# Recognition of an archaeal SUI1 homolog by a minibinder

The target was the protein translation factor SUI1 homolog from Archaea.

Target sequence: MAEDLTCSVCGLPKELCLCEDVKREQTTVTIRTEKRTYGKLVTIVEGVSADMLKQVASELKKACATGGAVKNGTIELQGDNVRKLNTILPKKGFTVSQ

Starting binder sequence: SLSIEENARIMADNYMLLYDIKRRNGDEAVAGPYDIVDNRMEELAESYSEDEFEEFAKLALEFAGSSGAFGNLLTNIEIVADDATFDRVLKSLQ

Predicted starting complex, target first:
């Protein structure tokens, strides 16, 4: 039996499917910093949908070479990563609002 | 499975190792390894009760001691823990 070769959302063959790319392009994210314990900074990324949070958080942690987690529907990264993320997030297919 | 103390020792050792590598070899050398270590901490935070994660965090910080990795470890614990648990961890350091 052939594997499922079509995307259940768009109907195209999976190798041609752009659903995630389109979803990212339609996703507007915001970036801000917060001051935490002992004056340490964290960077907060808001606007990523719940189903993408863990995957996107992993991608951003790798790209920024820093620690982080998903918390309360947002992505939190150690340090001030605003300038990096303004470059990284568009390369990952997102629209950055500011 | 590993005990809370064993997980805390491994976590602290990994943070100390990555701190050392980052200082010697730069950010790119630790990009992938940080993701692996952080995913493990998130897993523990999700599977442990509040009391278990508090014990884990206190031990990991104790094992990191005065090393250069202490601050990064503390900050990531603050990120993954709920506020009440982190407050208790922080009070134990004072």
């Amino acid at each position: 039996m052939a594997e499922d070769l079509t995307c259940s959302v768009c109907g195209l063959p999976k190798e041609l499917c752009l659903c995630e790319d389109v979803k990212r392009e339609q996703t507007t994210v915001t970036i801000r910093t917060e001051k935490r314990t002992y004056g340490k900074l964290v960077t907060i990324v808001e606007g990523v949908s719940a189903d993408m949070l863990k995957q996107v958080a992993s991608e951003l942690k790798k790209a920024c070479a820093t620690g982080g987690a998903v918390k309360n529907g947002t992505i939190e990264l150690q340090g001030d990563n605003v300038r990096k993320l303004n470059t990284i997030l568009p390369k990952k297919g997102f629209t950055v609002s500011q | 499975s590993l005990s809370i103390e064993e997980n805390a020792r491994i976590m602290a050792d990994n943070y100390m190792l990555l701190y050392d590598i980052k200082r010697r070899n730069g950010d790119e050398a630790v990009a992938g390894p940080y993701d692996i270590v952080d995913n493990r901490m998130e897993e523990l935070a999700e599977s442990y009760s509040e009391d278990e994660f508090e014990e884990f965090a206190k031990l990991a910080l104790e094992f990191a001691g005065s090393s250069g990795a202490f601050g990064n470890l503390l900050t990531n614990i603050e990120i993954v823990a709920d506020d009440a648990t982190f407050d208790r961890v922080l009070k134990s350091l004072q």

All structures and binding outcomes described here were computed, and none was measured.

## Asp27 and the acidic face of helix 2

The first design carried D27L. In a binder loop, Asp27 lay against target Ala65 and formed a salt bridge with target Lys84. Following D27L, the binder was predicted to bind more weakly, and the mutation was dropped. No reliable complex emerged. Leucine cannot pair with lysine, so the missing charge was a likely cause.

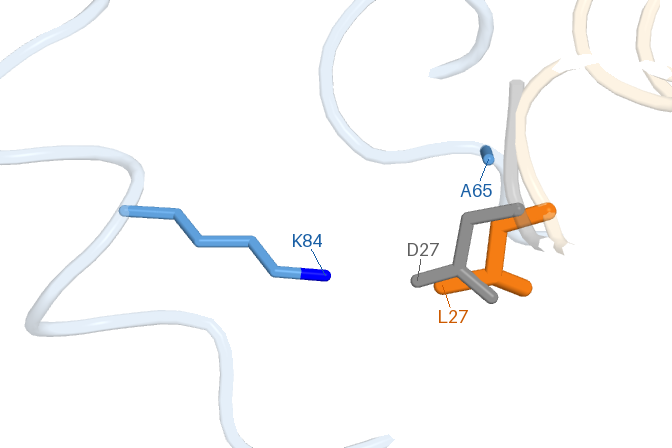
D27L beside target Ala65 and Lys84, with the old side chain in gray, the new one in orange and target residues in blue. In every panel, a dashed line is a polar contact in that particular model; the description keeps to bonds found in a majority of the models.

D38E lengthened an aspartate in binder helix 2 that touched target Lys61 and Gly67 and hydrogen-bonded to the Gly68 backbone. In this variant, the modelled hold on the target was weaker, and Asp38 stayed. The binder could not be placed with confidence. Since the charge was preserved, the extra methylene may have pushed the carboxylate past its backbone partner.

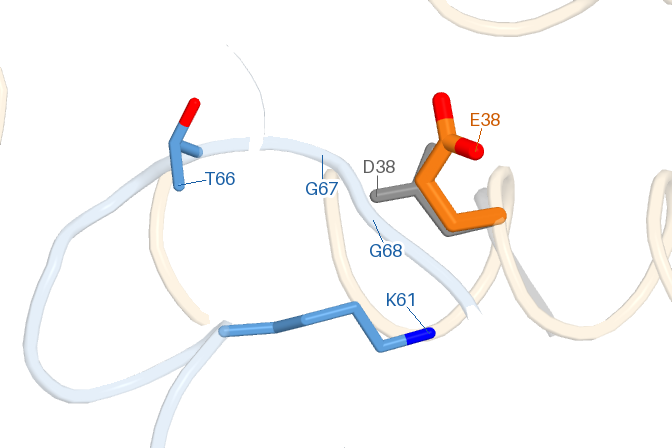
D38E with target Lys61, Thr66, Gly67 and Gly68.

D35E made the same substitution one turn away, where Asp35 hydrogen-bonded to target Ser58 and paired with Lys61 and Lys62. Compared with the parent sequence, it produced roughly equivalent predicted binding and was not adopted. Glu35 kept the Ser58 bond and the Lys62 salt bridge but lost Lys61. Flexible lysines probably accommodate extra length more readily than a backbone does.

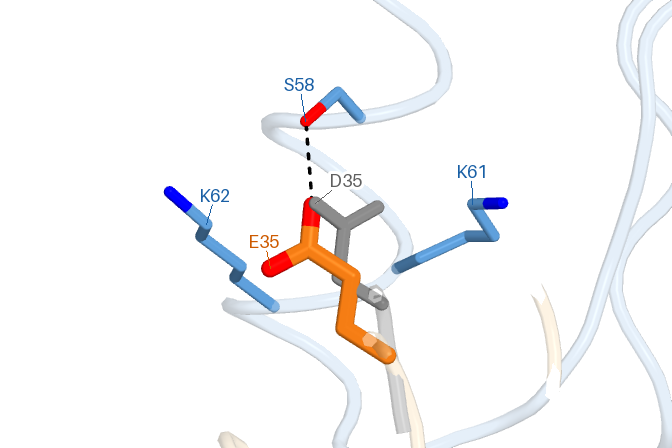
D35E with target Ser58, Lys61 and Lys62.

## Contacts around target Gly68 and Ala65

The next design was M11F+R40A+N76Q. Binder Met11 and Arg40 had no lasting target contacts, while Asn76, in helix 4, hydrogen-bonded to the target's Gly68 backbone. When these mutations were introduced, predicted binding held steady, and the parent sequence was retained. Gln76 kept that bond, packed against Gly68 and also bonded to target Gln78. The added contacts brought no net benefit in this combination.

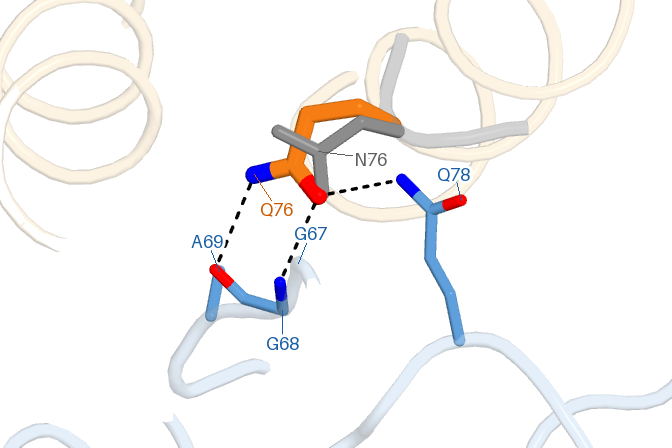
N76Q with target Gly67, Gly68, Ala69 and Gln78.

K22L replaced a lysine in binder helix 1 that only grazed target Ala65. Following this mutation, the binder was expected to bind more weakly, so Lys22 remained. The model found no dependable binding arrangement. So faint an original contact did not explain the loss, although the position may need a polar side chain.

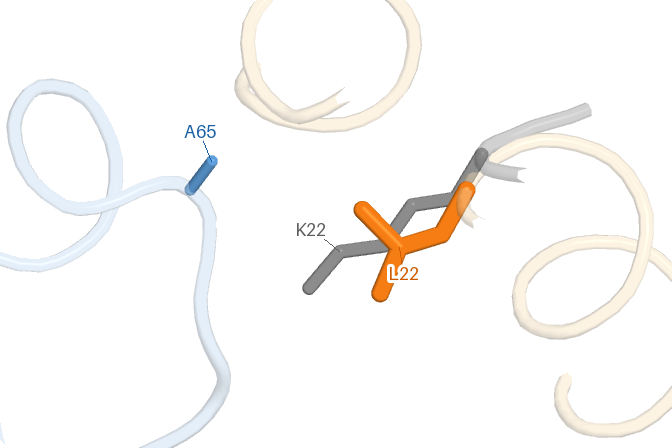
K22L beside target Ala65.

E42N removed a charge from binder helix 2. Glu42 formed salt bridges with target Lys54 and Lys61, rested on Ala69 and hydrogen-bonded to the Val70 backbone. In the E42N variant, the computed hold on the target was stronger, and this design became the parent sequence. Asn42 bonded to the Gly68 backbone instead, while binder Asn76 settled against target Gln78 and binder Asp35 lost target Ser58. With salt bridges given up, the contacts offered no simple explanation for the gain.

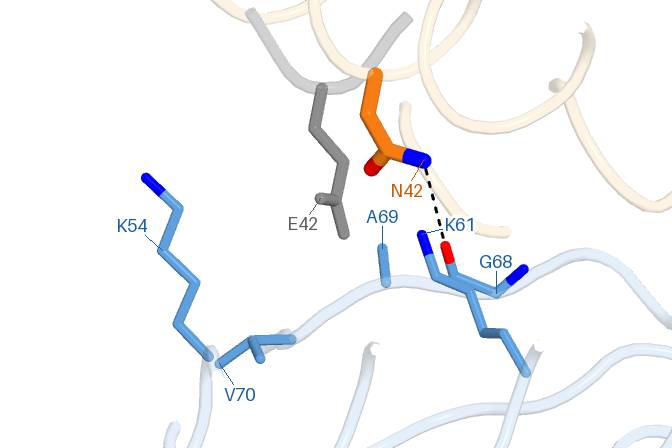
E42N with target Lys54, Lys61, Gly68, Ala69 and Val70.

## The carboxylates of helices 2 and 4

In D35Y+F70Y+E78R, binder Asp35 had been touching target Lys62, and binder Phe70 had no regular partner. Glu78, in helix 4, had packed against target Arg36, hydrogen-bonded to Thr37 and made a backbone bond to Lys71. Compared with the parent sequence, the combination produced far looser predicted binding and was discarded. No credible complex formed. Removing acids and adding an arginine plausibly clashed with this basic surface, but no single mutation could be blamed.

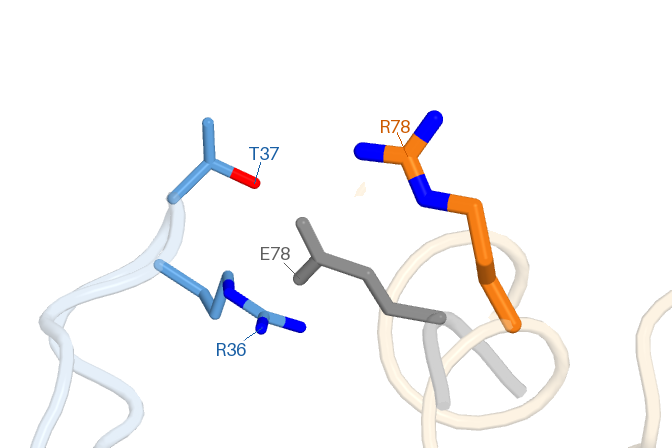
E78R with target Arg36 and Thr37.

D38E was then tested in the Asn42 background, where binder Asp38 paired with target Lys61, touched Gly67 and bonded to the Gly68 backbone. When it was introduced, predicted binding declined sharply, and it was rejected. The binder's position was again uncertain, which reinforced the inference that the site required a short reach.

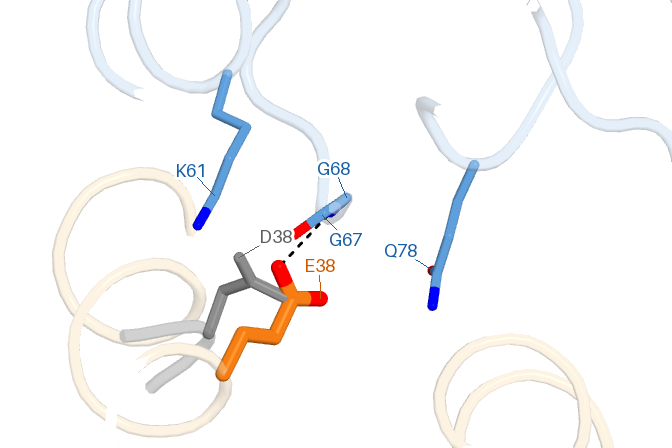
D38E with target Lys61, Gly67, Gly68 and Gln78.

D38G removed the same side chain, with its links to target Lys61, Gly67 and Gly68. Following D38G, the binder was predicted to bind more weakly, and aspartate was kept. This complex also could not be modelled reliably. Glycine offers no carboxylate and can loosen a helix. Together with the glutamate designs, it suggested that both the functional group and its placement mattered.

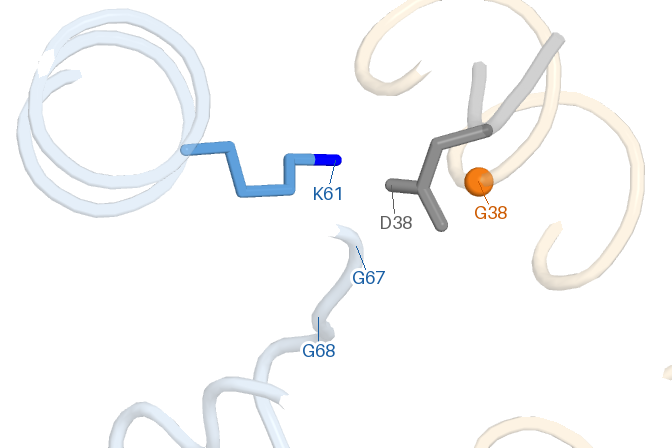
D38G with target Lys61, Gly67 and Gly68.

## Helix 4 and positions outside the interface

I21L altered a residue in binder helix 1 that made no sustained target contact. In this variant, the modelled hold on the target was stronger, and the mutation entered the parent sequence. Leu21 also stayed clear of the target, so contacts did not account for the gain. Leucine suits helices better than the β-branched isoleucine and may have steadied the binder's fold.

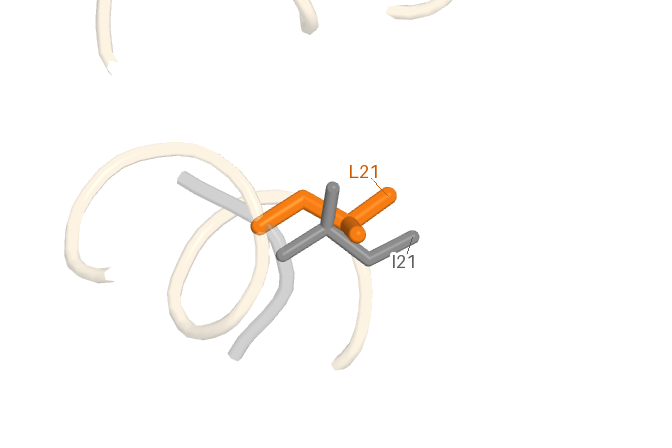
I21L, with no target residue near enough to be drawn.

P33G+N76Q+T85V followed. Binder Pro33, in helix 2, and Thr85, in helix 5, lacked steady target contacts, and Asn76 now only brushed target Gly67 and Gln78. Compared with the parent sequence, this design produced tighter predicted binding, and all its mutations were carried forward. Gln76 packed against target Gly68 and hydrogen-bonded to its backbone and to Gln78, while Gly33 and Val85 made no lasting contact.

Elsewhere, binder Lys22 gained a bond to the target's Ala65 backbone and binder Asp35 recovered target Ser58, but binder Asn42 lost its bond to target Gly68. Glutamine's reach may have helped, though it was not tested alone and had accompanied a neutral result earlier.

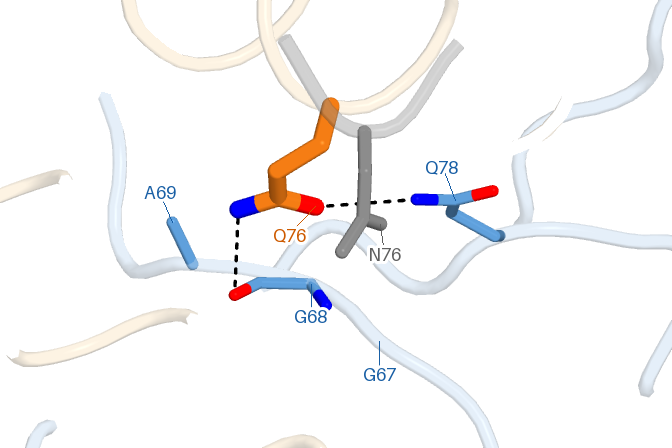
N76Q with target Gly67, Gly68, Ala69 and Gln78.

E78D shortened the binder glutamate that lay against target Arg36 and hydrogen-bonded to both the side chain and backbone of Thr37. When it was introduced, predicted binding declined, so Glu78 stayed. Asp78 kept the backbone bond to target Lys71 and gained a salt bridge with Arg36, but no longer reached Thr37. The new ion pair apparently could not replace those hydrogen bonds.

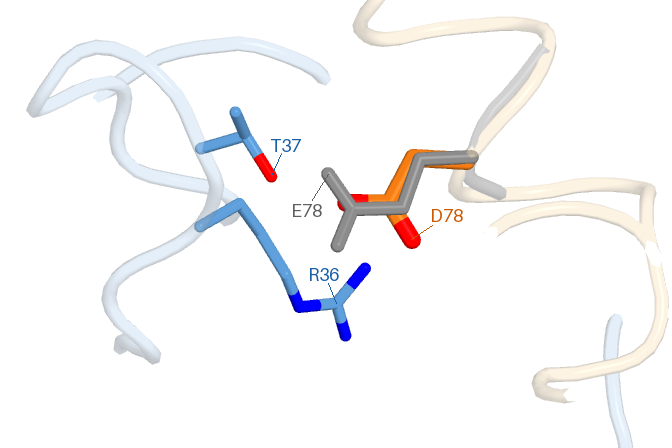
E78D with target Arg36 and Thr37.

G33A added a methyl group at a binder position with no regular target partner. Following G33A, the binder was expected to bind about as strongly as before, and Gly33 was retained. Ala33 made no steady contact either, so either small residue seemed acceptable.

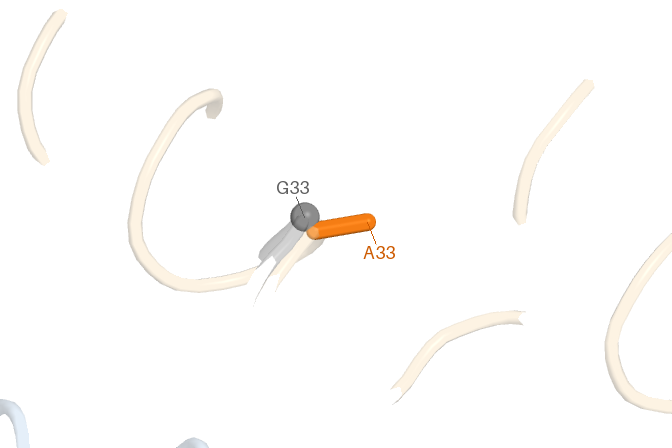
G33A, with no target residue within drawing range.

## Position 42 and the flanking helices

N42E restored the binder's original glutamate where Asn42 by now scarcely touched target Ala69. In this variant, the computed hold on the target was stronger, and it became the parent sequence. Glu42 packed on Ala69 and formed a salt bridge with target Lys54, which also gained a hydrogen bond from binder Asn39. Because the opposite exchange had helped earlier, the preference probably depended on context. Asparagine had since lost its Gly68 bond, leaving little to sacrifice.

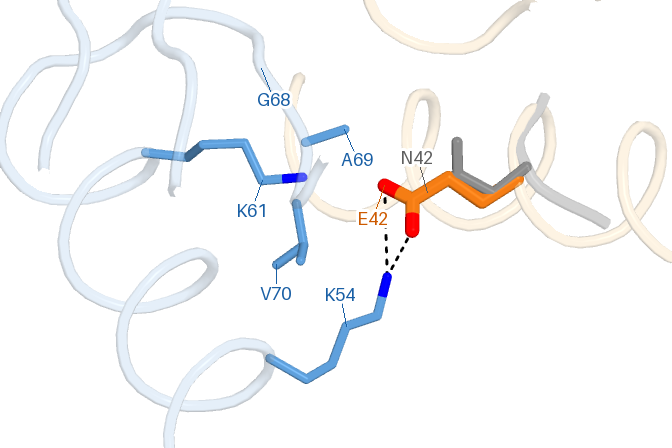
N42E with target Lys54, Lys61, Gly68, Ala69 and Val70.

E5K reversed a charge in binder helix 1, at a residue without persistent target contact. Compared with the parent sequence, it produced essentially equivalent predicted binding and was not kept. Lys5 likewise found no partner and was presumably too remote for its charge to matter.

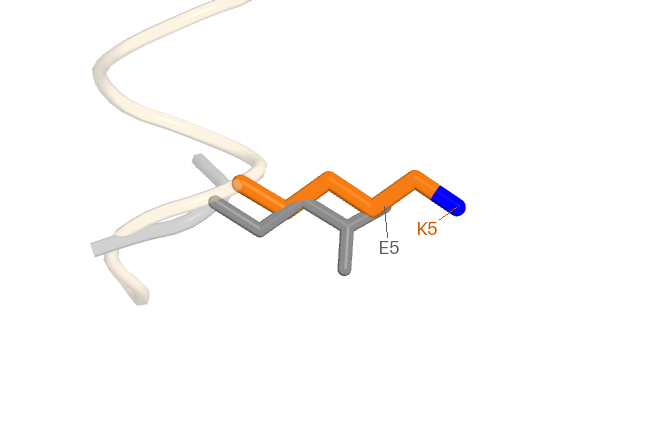
E5K, with no target residue close enough to show.

F86L changed the phenylalanine in binder helix 5 that rested on target Thr37. When it was introduced, predicted binding declined steeply, and the mutation was dropped. Leu86 made no stable target contact. The larger aromatic ring was probably needed to reach the threonine, and may also have supported the binder's own packing.

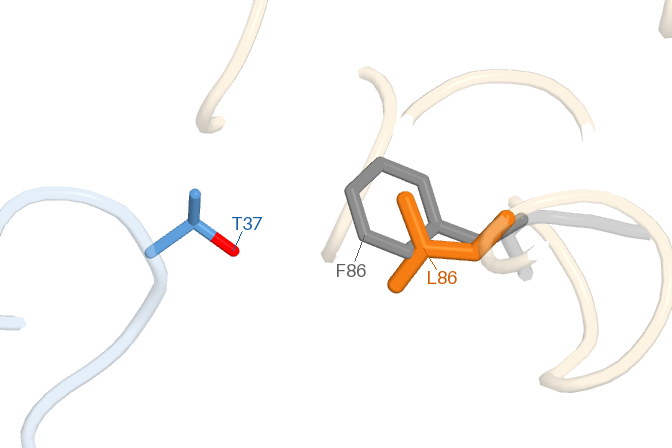
F86L beside target Thr37.

In N14R+K22R+Q76N, binder Asn14 had no steady partner, Lys22 had bonded to the target's Ala65 backbone, and Gln76 had bonded to target Gly68 and Gln78. Following these mutations, the binder was predicted to bind much more weakly, and the parent sequence stood. Arg14 made no lasting contact. Arg22 kept the Ala65 bond but sat near the positive charge of target Lys84, and Asn76 only skimmed its partners. Repulsion and lost hydrogen bonds could both have contributed, but their effects were not separated.

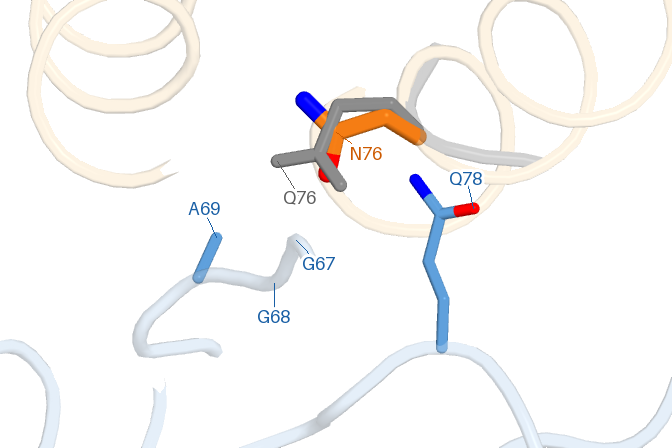
Q76N with target Gly67, Gly68, Ala69 and Gln78.

E42P replaced the binder glutamate that paired with target Lys54 and packed on Ala69. In this variant, the modelled hold on the target was far weaker, and Glu42 was kept. Pro42 hardly met Ala69, and binder Asn39 shifted from target Lys54 to Lys61. Lost charge alone was an unlikely explanation, since asparagine had once been favored here. Proline lacks a backbone NH and probably distorted helix 2.

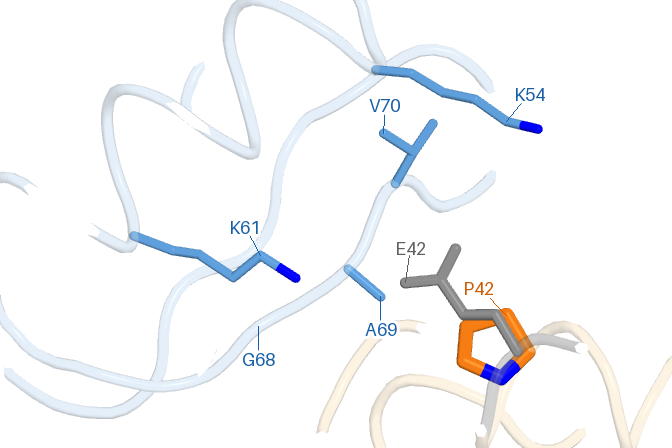
E42P with target Lys54, Lys61, Gly68, Ala69 and Val70.

## The interface as a whole

The best design arose from N42E and differed from the start by I21L+P33G+N76Q+T85V. It was predicted to bind far better than the starting binder, with a confidently modelled interface.

Final binder sequence: SLSIEENARIMADNYMLLYDLKRRNGDEAVAGGYDIVDNRMEELAESYSEDEFEEFAKLALEFAGSSGAFGNLLTQIEIVADDAVFDRVLKSLQ

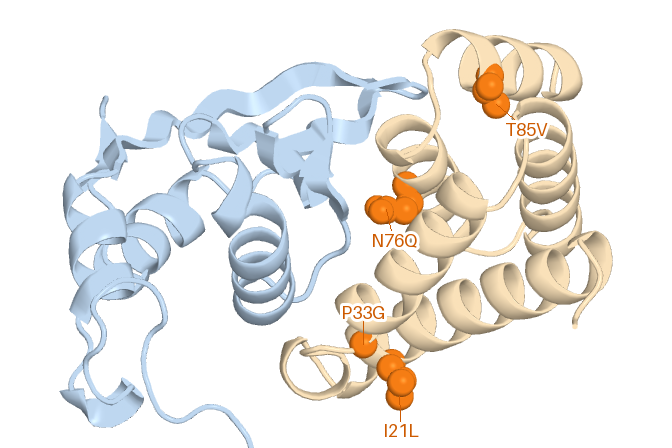
The final complex, with the target in pale blue, the binder in pale orange and side chains that differ from the start as orange spheres.

The predictions favored acidic binder residues opposite the target's lysines: Asp27 at Lys84, Asp35 or glutamate near Ser58, Lys61 and Lys62, and, in the final context, Glu42 at Lys54. They also favored polar side chains of the right length. The short Asp38 suited the target's Gly68 backbone, the longer Glu78 reached target Thr37, and Gln76 spanned target Gly68 and Gln78, although its benefit was never isolated. Binder Lys22 was preferred beside target Ala65, as was the aromatic Phe86 against target Thr37. Binder Tyr34, Leu74, Ile79 and Leu90 supplied further packing but were never varied. Away from the target, Leu21 was favored over isoleucine.

The predictions disfavored leucine at binder positions 22, 27 and 86, lengthening or removing the Asp38 side chain, shortening Glu78, and proline at position 42. Arginine near the target's basic residues also appeared risky, though it was tested only in combinations.